Student: Which surface of the target does this nanobody cover? The target is a response regulator receiver protein from Ectothiorhodospiraceae.

Target sequence: MHIHLDTTDLMTRVRLESRWRSAGATVTSGDGAERPDLVVIDLAARDVDTVATWRERCPDAAILAFGPHVEGAMLKAARQAGADEVVVRGKVADRVSRRIEGSAAP

Starting nanobody: QVQLVESGGGSVQAGGSLRLSCAASGVTSPDDVLGWFRQAPGKQREFVAAIVVENDNTYYADSVKGRFTITRDNAKNTMYLQMDSLKPEDTAVYYCNALVRDAYGRDYDYWGQGTQVTVSS

Predicted structure:
């Protein structure tokens, strides 16, 4: 499973990449993503327009956005911009791990 | 409770070495990340290096790769930054940082008070 993580918070990037790579995913960050299966967007670092940009760039990818402490208006806007899931920051590591496990058939 | 205490800062001539320590009590979750940031006068705080508690995977800013090494001693709850081939541009206050997850899955950032590193020409 190829995950592209879009955040500017380097400590968050380090945590999530380490966790998801250990679960068996390929994780990329930065500008050069090639057709990921999942795009994960940090809404503390990005705005909701970034969700729409990823939806347009990667129409076949799943998009998961996460934000700090769940602001209801921001979560609704992210869904409307094209996110398939929106979760709070503290839940994103485990939620994506469950996607990796669900996609990794023996 | 998480506490972070830096030590090992000082003055050194260019090309020299220093080793920073960060005593990091309360960092026990496998998901926890320890790191070093630095801030030069008049500049924004910038990332230097990080290490993941579970597996000791390391990450470095491009500006320090090959010169700095982050390590951790789990038995002492201490993180280290070995700084070699120091340049005047490395002059900054260095901060220990921890990204910690509590038992309820909530994330917290903790910062030390900082230690001064000065590199003379």
């Amino acid at each position: 499973m190829h995950i592209h993580l879009d955040t500017t918070d380097l400590m968050t990037r380090v945590r999530l990449e380490s966790r998801w790579r250990s679960a068996g995913a390929t994780v990329t960050s930065g500008d050069g993503a090639e057709r990921p299966d999942l795009v994960v967007i940090d809404l503390a670092a990005r705005d909701v327009d970034t969700v729409a940009t990823w939806r347009e760039r990667c129409p076949d990818a799943a998009i998961l956005a996460f934000g700090p402490h769940v602001e209801g208006a921001m979560l609704k806007a992210a869904r409307q911009a094209g996110a398939d899931e929106v979760v709070v920051r503290g839940k994103v590591a485990d939620r994506v791990s469950r996607r990796i496990e669900g996609s990794a058939a023996p | 409770q998480v506490q972070l205490v830096e030590s090992g800062g000082g003055s050194v001539q260019a090309g020299g070495s220093l080793r920073l320590s960060c005593a990091a009590s309360g960092v026990t979750s496998p998901d926890d990340v320890l790191g070093w940031f630095r801030q030069a006068p008049g500049k924004q705080r910038e990332f230097v290096a990080a290490i993941v508690v579970e597996n000791d995977n390391t990450y470095y800013a491009d500006s320090v790769k090959g010169r700095f090494t982050i390590t951790r001693d789990n038995a002492k709850n201490t993180m280290y930054l070995q700084m070699d081939s120091l340049k005047p541009e490395d002059t900054a206050v260095y901060y220990c940082n921890a990204l910690v997850r509590d038992a309820y899955g909530r994330d917290y950032d903790y910062w030390g008070q900082g230690t001064q590193v000065t590199v003379s020409s």

Tutor: Mainly a helix, where the target's Leu10, Met11 and Val14 form a hydrophobic patch beside Arg15, Ser18 and Arg19. All structures and binding effects here are computed, not measured. Numbering runs sequentially along each chain, without an antibody scheme. Each design is built on and compared with the best so far, the reference.

Student: The binder's CDR2 Asn55 hydrogen-bonds to target Ser18. Does binding survive Asn55Tyr intact?

Tutor: No, it is predicted to weaken, and no reliable pose emerges. A bulky ring may not replace the short amide's hydrogen bond.

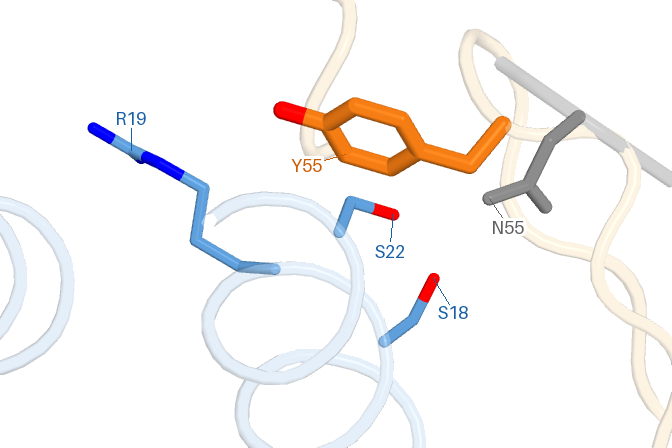
Asn55Tyr near target Ser18, Arg19 and Ser22, with the old side chain gray, the new orange and target residues blue. In every panel, a dashed line is a polar contact in that particular model; the discussion ignores those that don't recur across predictions.

Student: Arg106 in CDR3 has no steady target contact. Up, down, or flat: binding after Arg106Asp?

Tutor: Down, in the prediction. The pose is uncertain, and the contacts don't explain the drop.

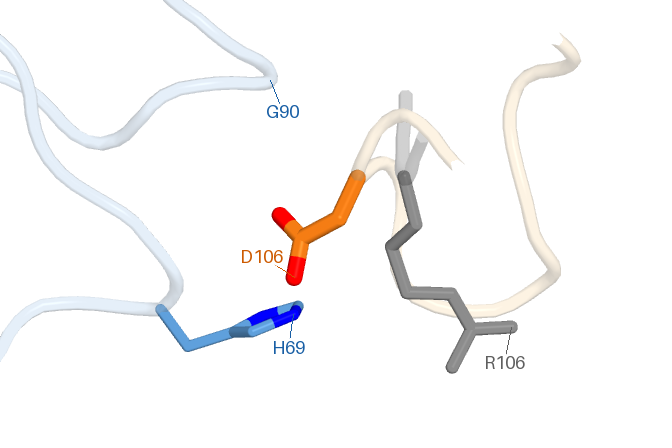
Arg106Asp overlaid on the reference pose, near target His69 and Gly90.

Student: CDR3's Arg101 rests against target Arg15, close to its positive charge and Arg19's. Could you tell me whether Arg101Glu improves affinity?

Tutor: No, predicted affinity drops, with no dependable pose. Reversing the charge is apparently not enough here.

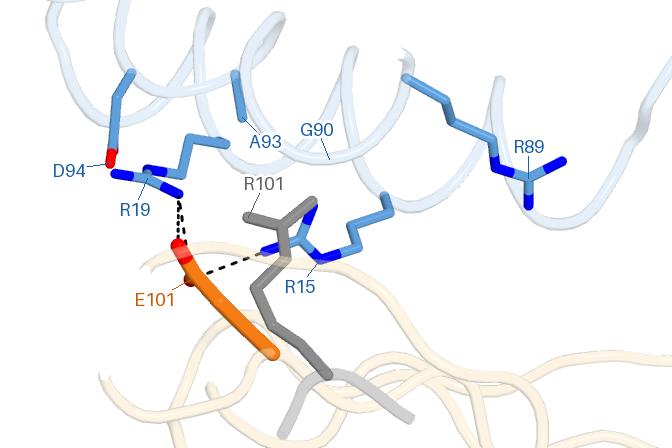
Arg101Glu with target Arg15, Arg19, Arg89 and Gly90.

Student: CDR2's Ala50 touches target Val14, and CDR3's Asp109 grazes target Arg89. Does Ala50Ile/Asp109His bind less well than the reference?

Tutor: No, it is predicted to bind better and becomes the reference. Ile50 reaches target Leu10, Met11 and Val14, while His109 hydrogen-bonds to target Asp9 and lies against Met11. Binder Val33 loses contact with Val14. Fuller coverage of the hydrophobic patch probably helps, though neither mutation can be credited alone.

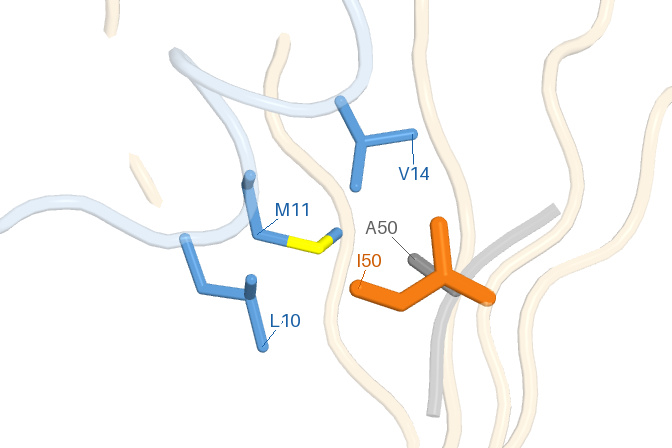
Ala50Ile with target Leu10, Met11 and Val14.

Student: CDR3's Val100 only brushes target Arg15. Can you help me understand how Val100Trp affects recognition?

Tutor: Modelled recognition suffers. Tryptophan also just brushes Arg15, so the contacts offer no clear reason.

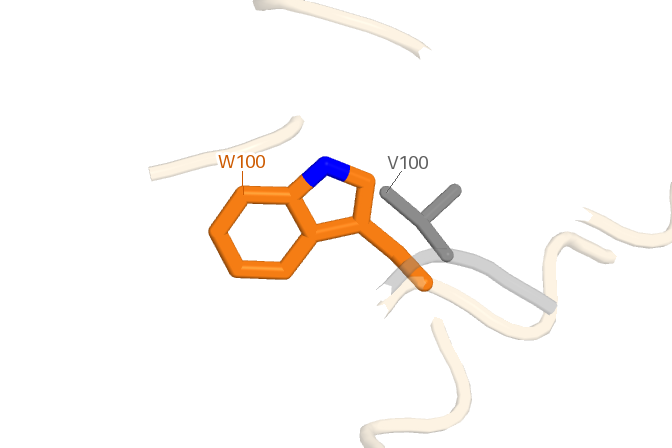
Val100Trp, with no target residue close enough to draw.

Student: CDR1's Gly35 hardly reaches target Met11, and binder Arg101 sits near target Arg15. Does Gly35Tyr/Arg101Gln cost us anything?

Tutor: Yes, much predicted binding is lost, and the pose is unresolved. Tyrosine may not fit where glycine sits, but the two effects can't be separated.

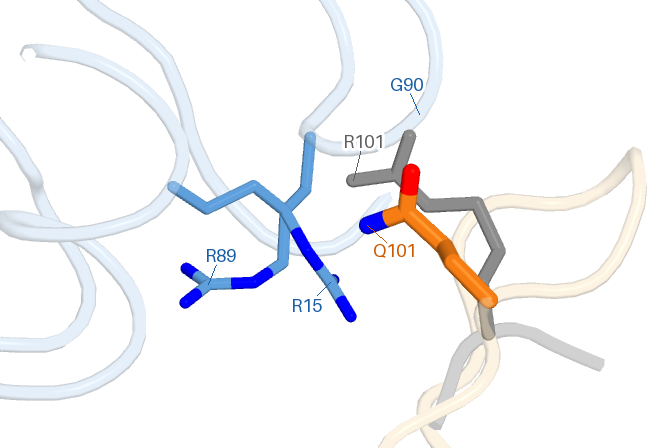
Arg101Gln with target Arg15, Arg89 and Gly90.

Student: CDR1's Leu34 skims target Met11, while CDR3's Leu99 nestles against Met11 and Arg15. Does binding survive Leu34Phe/Leu99Val intact?

Tutor: No, predicted binding weakens sharply, with no convincing pose. Valine may fall short of the helix, or phenylalanine may disturb the nanobody's own packing.

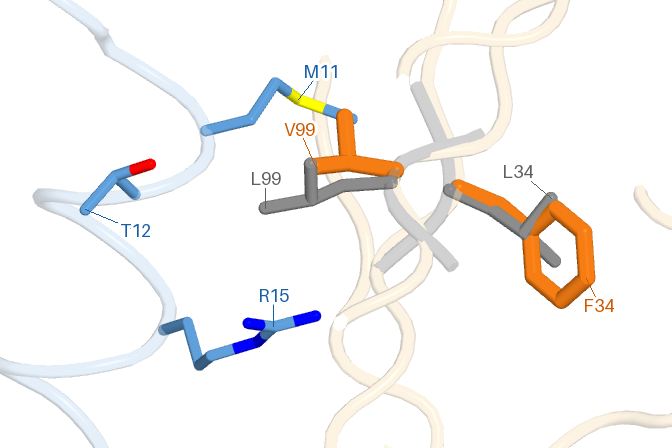
Leu34Phe/Leu99Val overlaid on the reference pose, near target Met11, Thr12 and Arg15.

Student: CDR2's Tyr59 leans on target Val14. Is binding up, down, or flat after Tyr59Met?

Tutor: About flat, as computed, so the reference keeps tyrosine. Met59 touches target Leu10 and Val14, and binder Val52 also reaches Val14. Either side chain seems able to cover this edge of the patch.

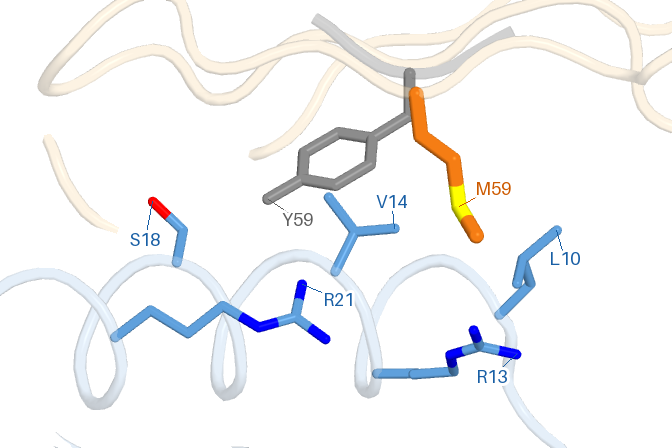
Tyr59Met with target Leu10, Arg13, Val14 and Ser18.

Student: CDR2's Val52 contacts target Ser18, and binder Arg101 still neighbours target Arg15. Would Val52His/Arg101Gln improve affinity?

Tutor: No, predicted affinity drops steeply, and the placement is uncertain. Histidine might crowd Ser18, but Gln101 appears in both this pair and the one with Tyr35, so it could be responsible.

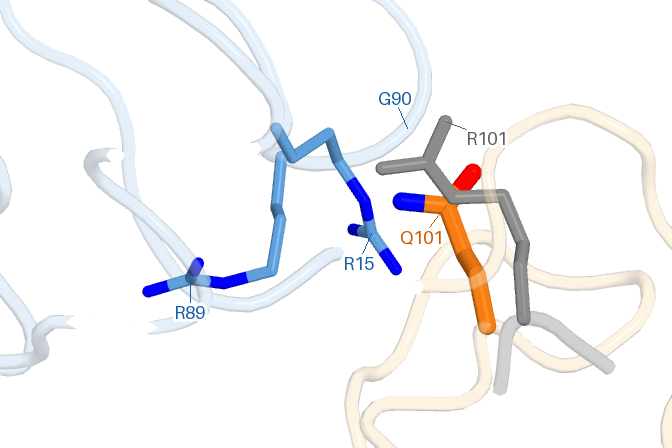
Arg101Gln beside target Arg15, Arg89 and Gly90.

Student: CDR1's Asp32 makes only glancing contact with target Arg15. Does Asp32Gln bind less well than the reference?

Tutor: Yes, far less well in the prediction, with no settled pose. So slight a contact doesn't explain that, though aspartate may shape the loop or complement the nearby positive charge.

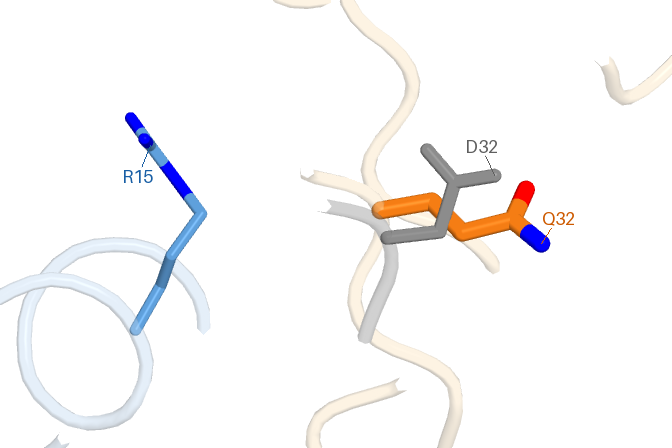
Asp32Gln with target Arg15.

Student: CDR1's Val33 sits against target Met11 and Arg15. I wonder how Val33Trp affects recognition.

Tutor: Predicted recognition suffers badly, and no trustworthy pose appears. Tryptophan is probably too large for the space against the helix.

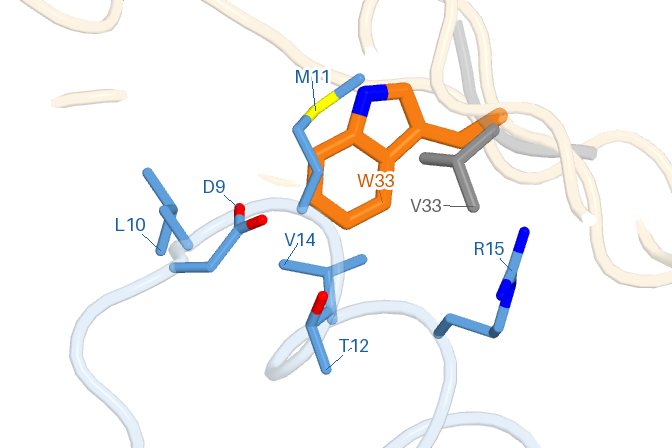
Val33Trp overlaid on the reference pose, near target Met11, Val14 and Arg15.

Student: Binder Leu99 touches those same two target residues. Does Leu99Arg cost us any binding?

Tutor: Yes, a large loss is predicted, with no clear pose. It would likely put a positive charge against nonpolar Met11 and beside positive Arg15.

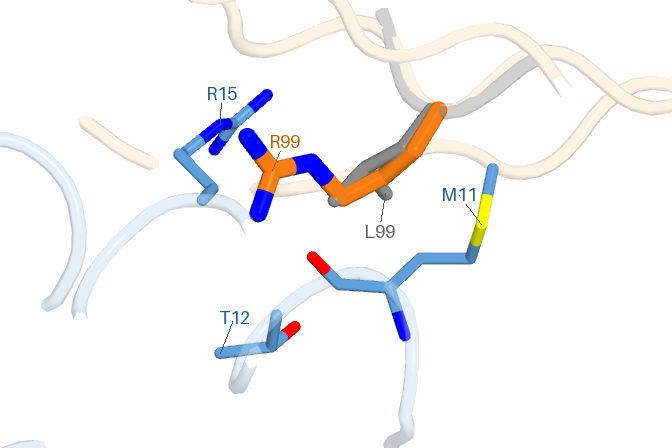
Leu99Arg overlaid on the reference pose, near target Met11, Thr12 and Arg15.

Student: CDR3's Asp107 forms a salt bridge with target Arg15 and touches Arg89. Does binding survive Asp107Asn intact?

Tutor: No, computed binding weakens greatly, and the pose is unreliable. Asparagine is similar in size but neutral, which suggests that the charge matters.

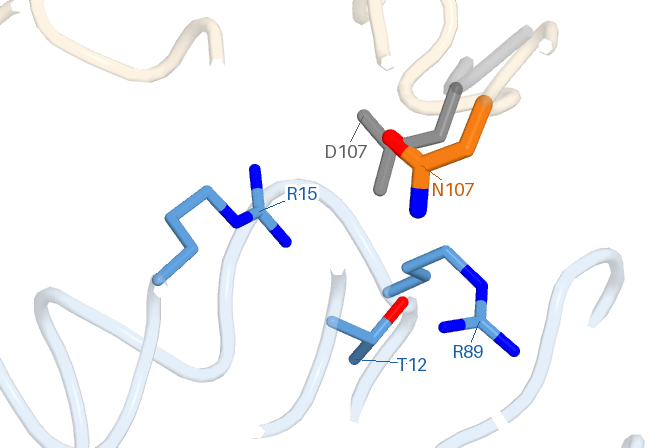
Asp107Asn with target Thr12, Arg15 and Arg89.

Student: Binder Arg106 still lacks a steady partner in the reference carrying Ile50 and His109. Up, down, or flat after Arg106Asp here?

Tutor: Up, by prediction, making this the reference. Asp106 touches the target's loop at Pro68 and His69 and hydrogen-bonds to the His69 backbone. Binder Tyr104 also meets His69, and binder Gly105 forms a backbone-to-backbone hydrogen bond with target Gly90. The same mutation hurts the starting design, so Ile50 and His109 may position the binder for CDR3 to reach this loop.

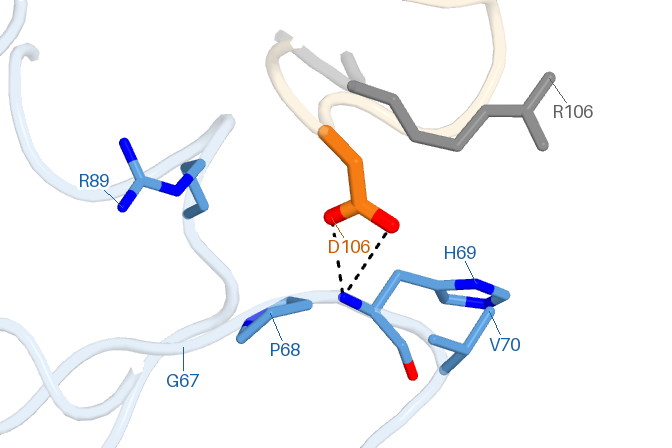
Arg106Asp with target Pro68, His69, Val70 and Arg89.

Student: Binder Leu99 remains against target Met11 and Arg15. Could you say whether Leu99Asn improves affinity?

Tutor: No, expected affinity drops. Asn99 still touches Met11 and hydrogen-bonds to Arg15, but the binder loses its Pro68 contact and its hydrogen bonds to target His69 and Gly90. Binder Asp107 also approaches the like-charged target Asp9. The local gain seems to unsettle the rest of CDR3.

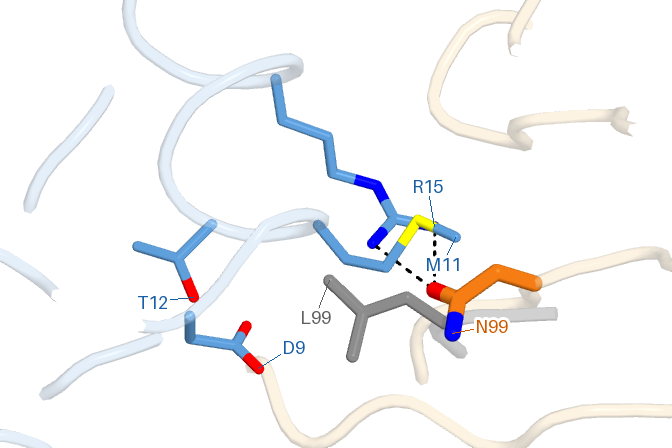
Leu99Asn with target Asp9, Met11, Thr12 and Arg15.

Student: Binder Arg101 now touches target Gly90, while staying near Arg15's positive charge. Does Arg101Phe bind less well than the reference?

Tutor: No, it is modelled to bind better and becomes the reference. Phe101 lies against target Arg15 and Gly90. Arg15 gains a salt bridge with binder Asp31, while losing its bridge to Asp107 and its packing with Leu99. The ring probably removes repulsion while supplying a broad packing surface that glutamate lacks.

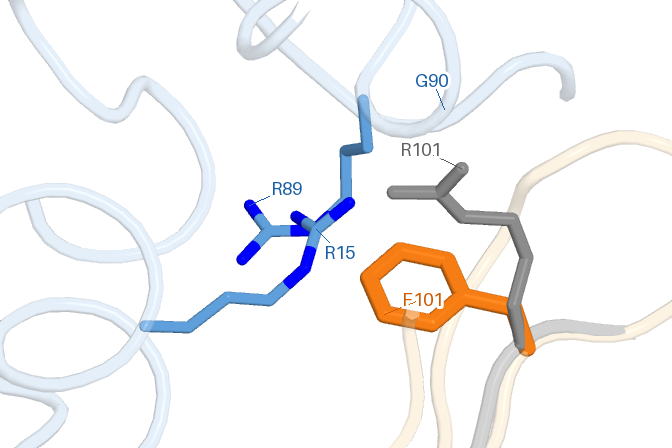
Arg101Phe with target Arg15, Arg89 and Gly90.

Student: Binder Val33 still meets target Met11 and Arg15. Does Val33Leu cost us anything?

Tutor: Yes, a great deal of predicted binding, and the pose becomes doubtful. Together with the tryptophan result, this suggests a tight space suited to small, beta-branched valine.

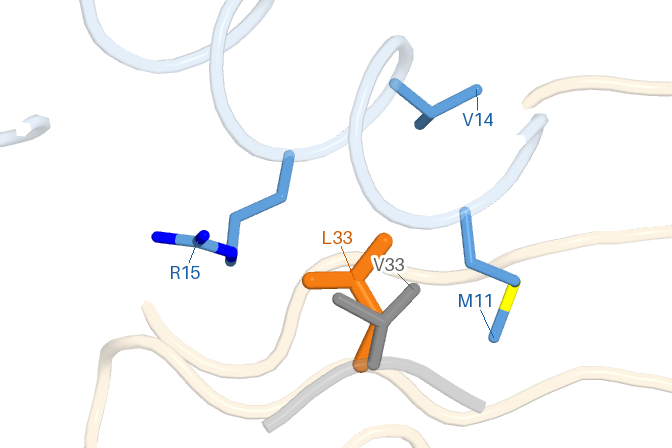
Val33Leu with target Met11, Val14 and Arg15.

Student: Which design comes out best overall?

Tutor: The one carrying Ala50Ile/Arg101Phe/Arg106Asp/Asp109His. It is predicted to bind far better than the start, with moderate confidence in its interface.

Final sequence: QVQLVESGGGSVQAGGSLRLSCAASGVTSPDDVLGWFRQAPGKQREFVAIIVVENDNTYYADSVKGRFTITRDNAKNTMYLQMDSLKPEDTAVYYCNALVFDAYGDDYHYWGQGTQVTVSS

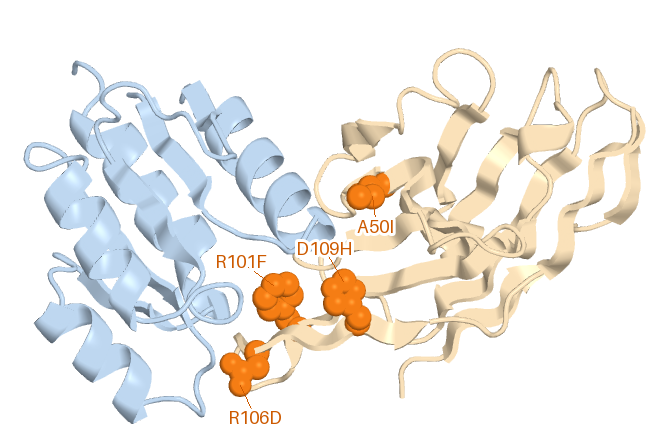
The final complex, with the target pale blue, the binder pale orange and side chains that differ from the start as orange spheres.

Student: So what does this target want from a binder?

Tutor: The predictions favor hydrophobic cover for target Leu10, Met11 and Val14, supplied by binder Val33, Ile50, Leu99 and framework Phe37 and Phe47, with tyrosine or methionine at 59. His109, favored together with Ile50, adds a hydrogen bond to target Asp9.

Around the target's Arg15, Arg19 and Arg89, they favor phenylalanine at binder position 101 and keeping the acids Asp32 and Asp107, with Asp31 and Glu54 also forming salt bridges. Binder Asn55 suits target Ser18, and Asp106 suits the target's His69 loop once Ile50 and His109 are present.

They argue against larger side chains at binder position 33, charged or polar ones at 99, bulky rings at 55 and 100, and assuming that an acid will help at 101 simply because arginines are near.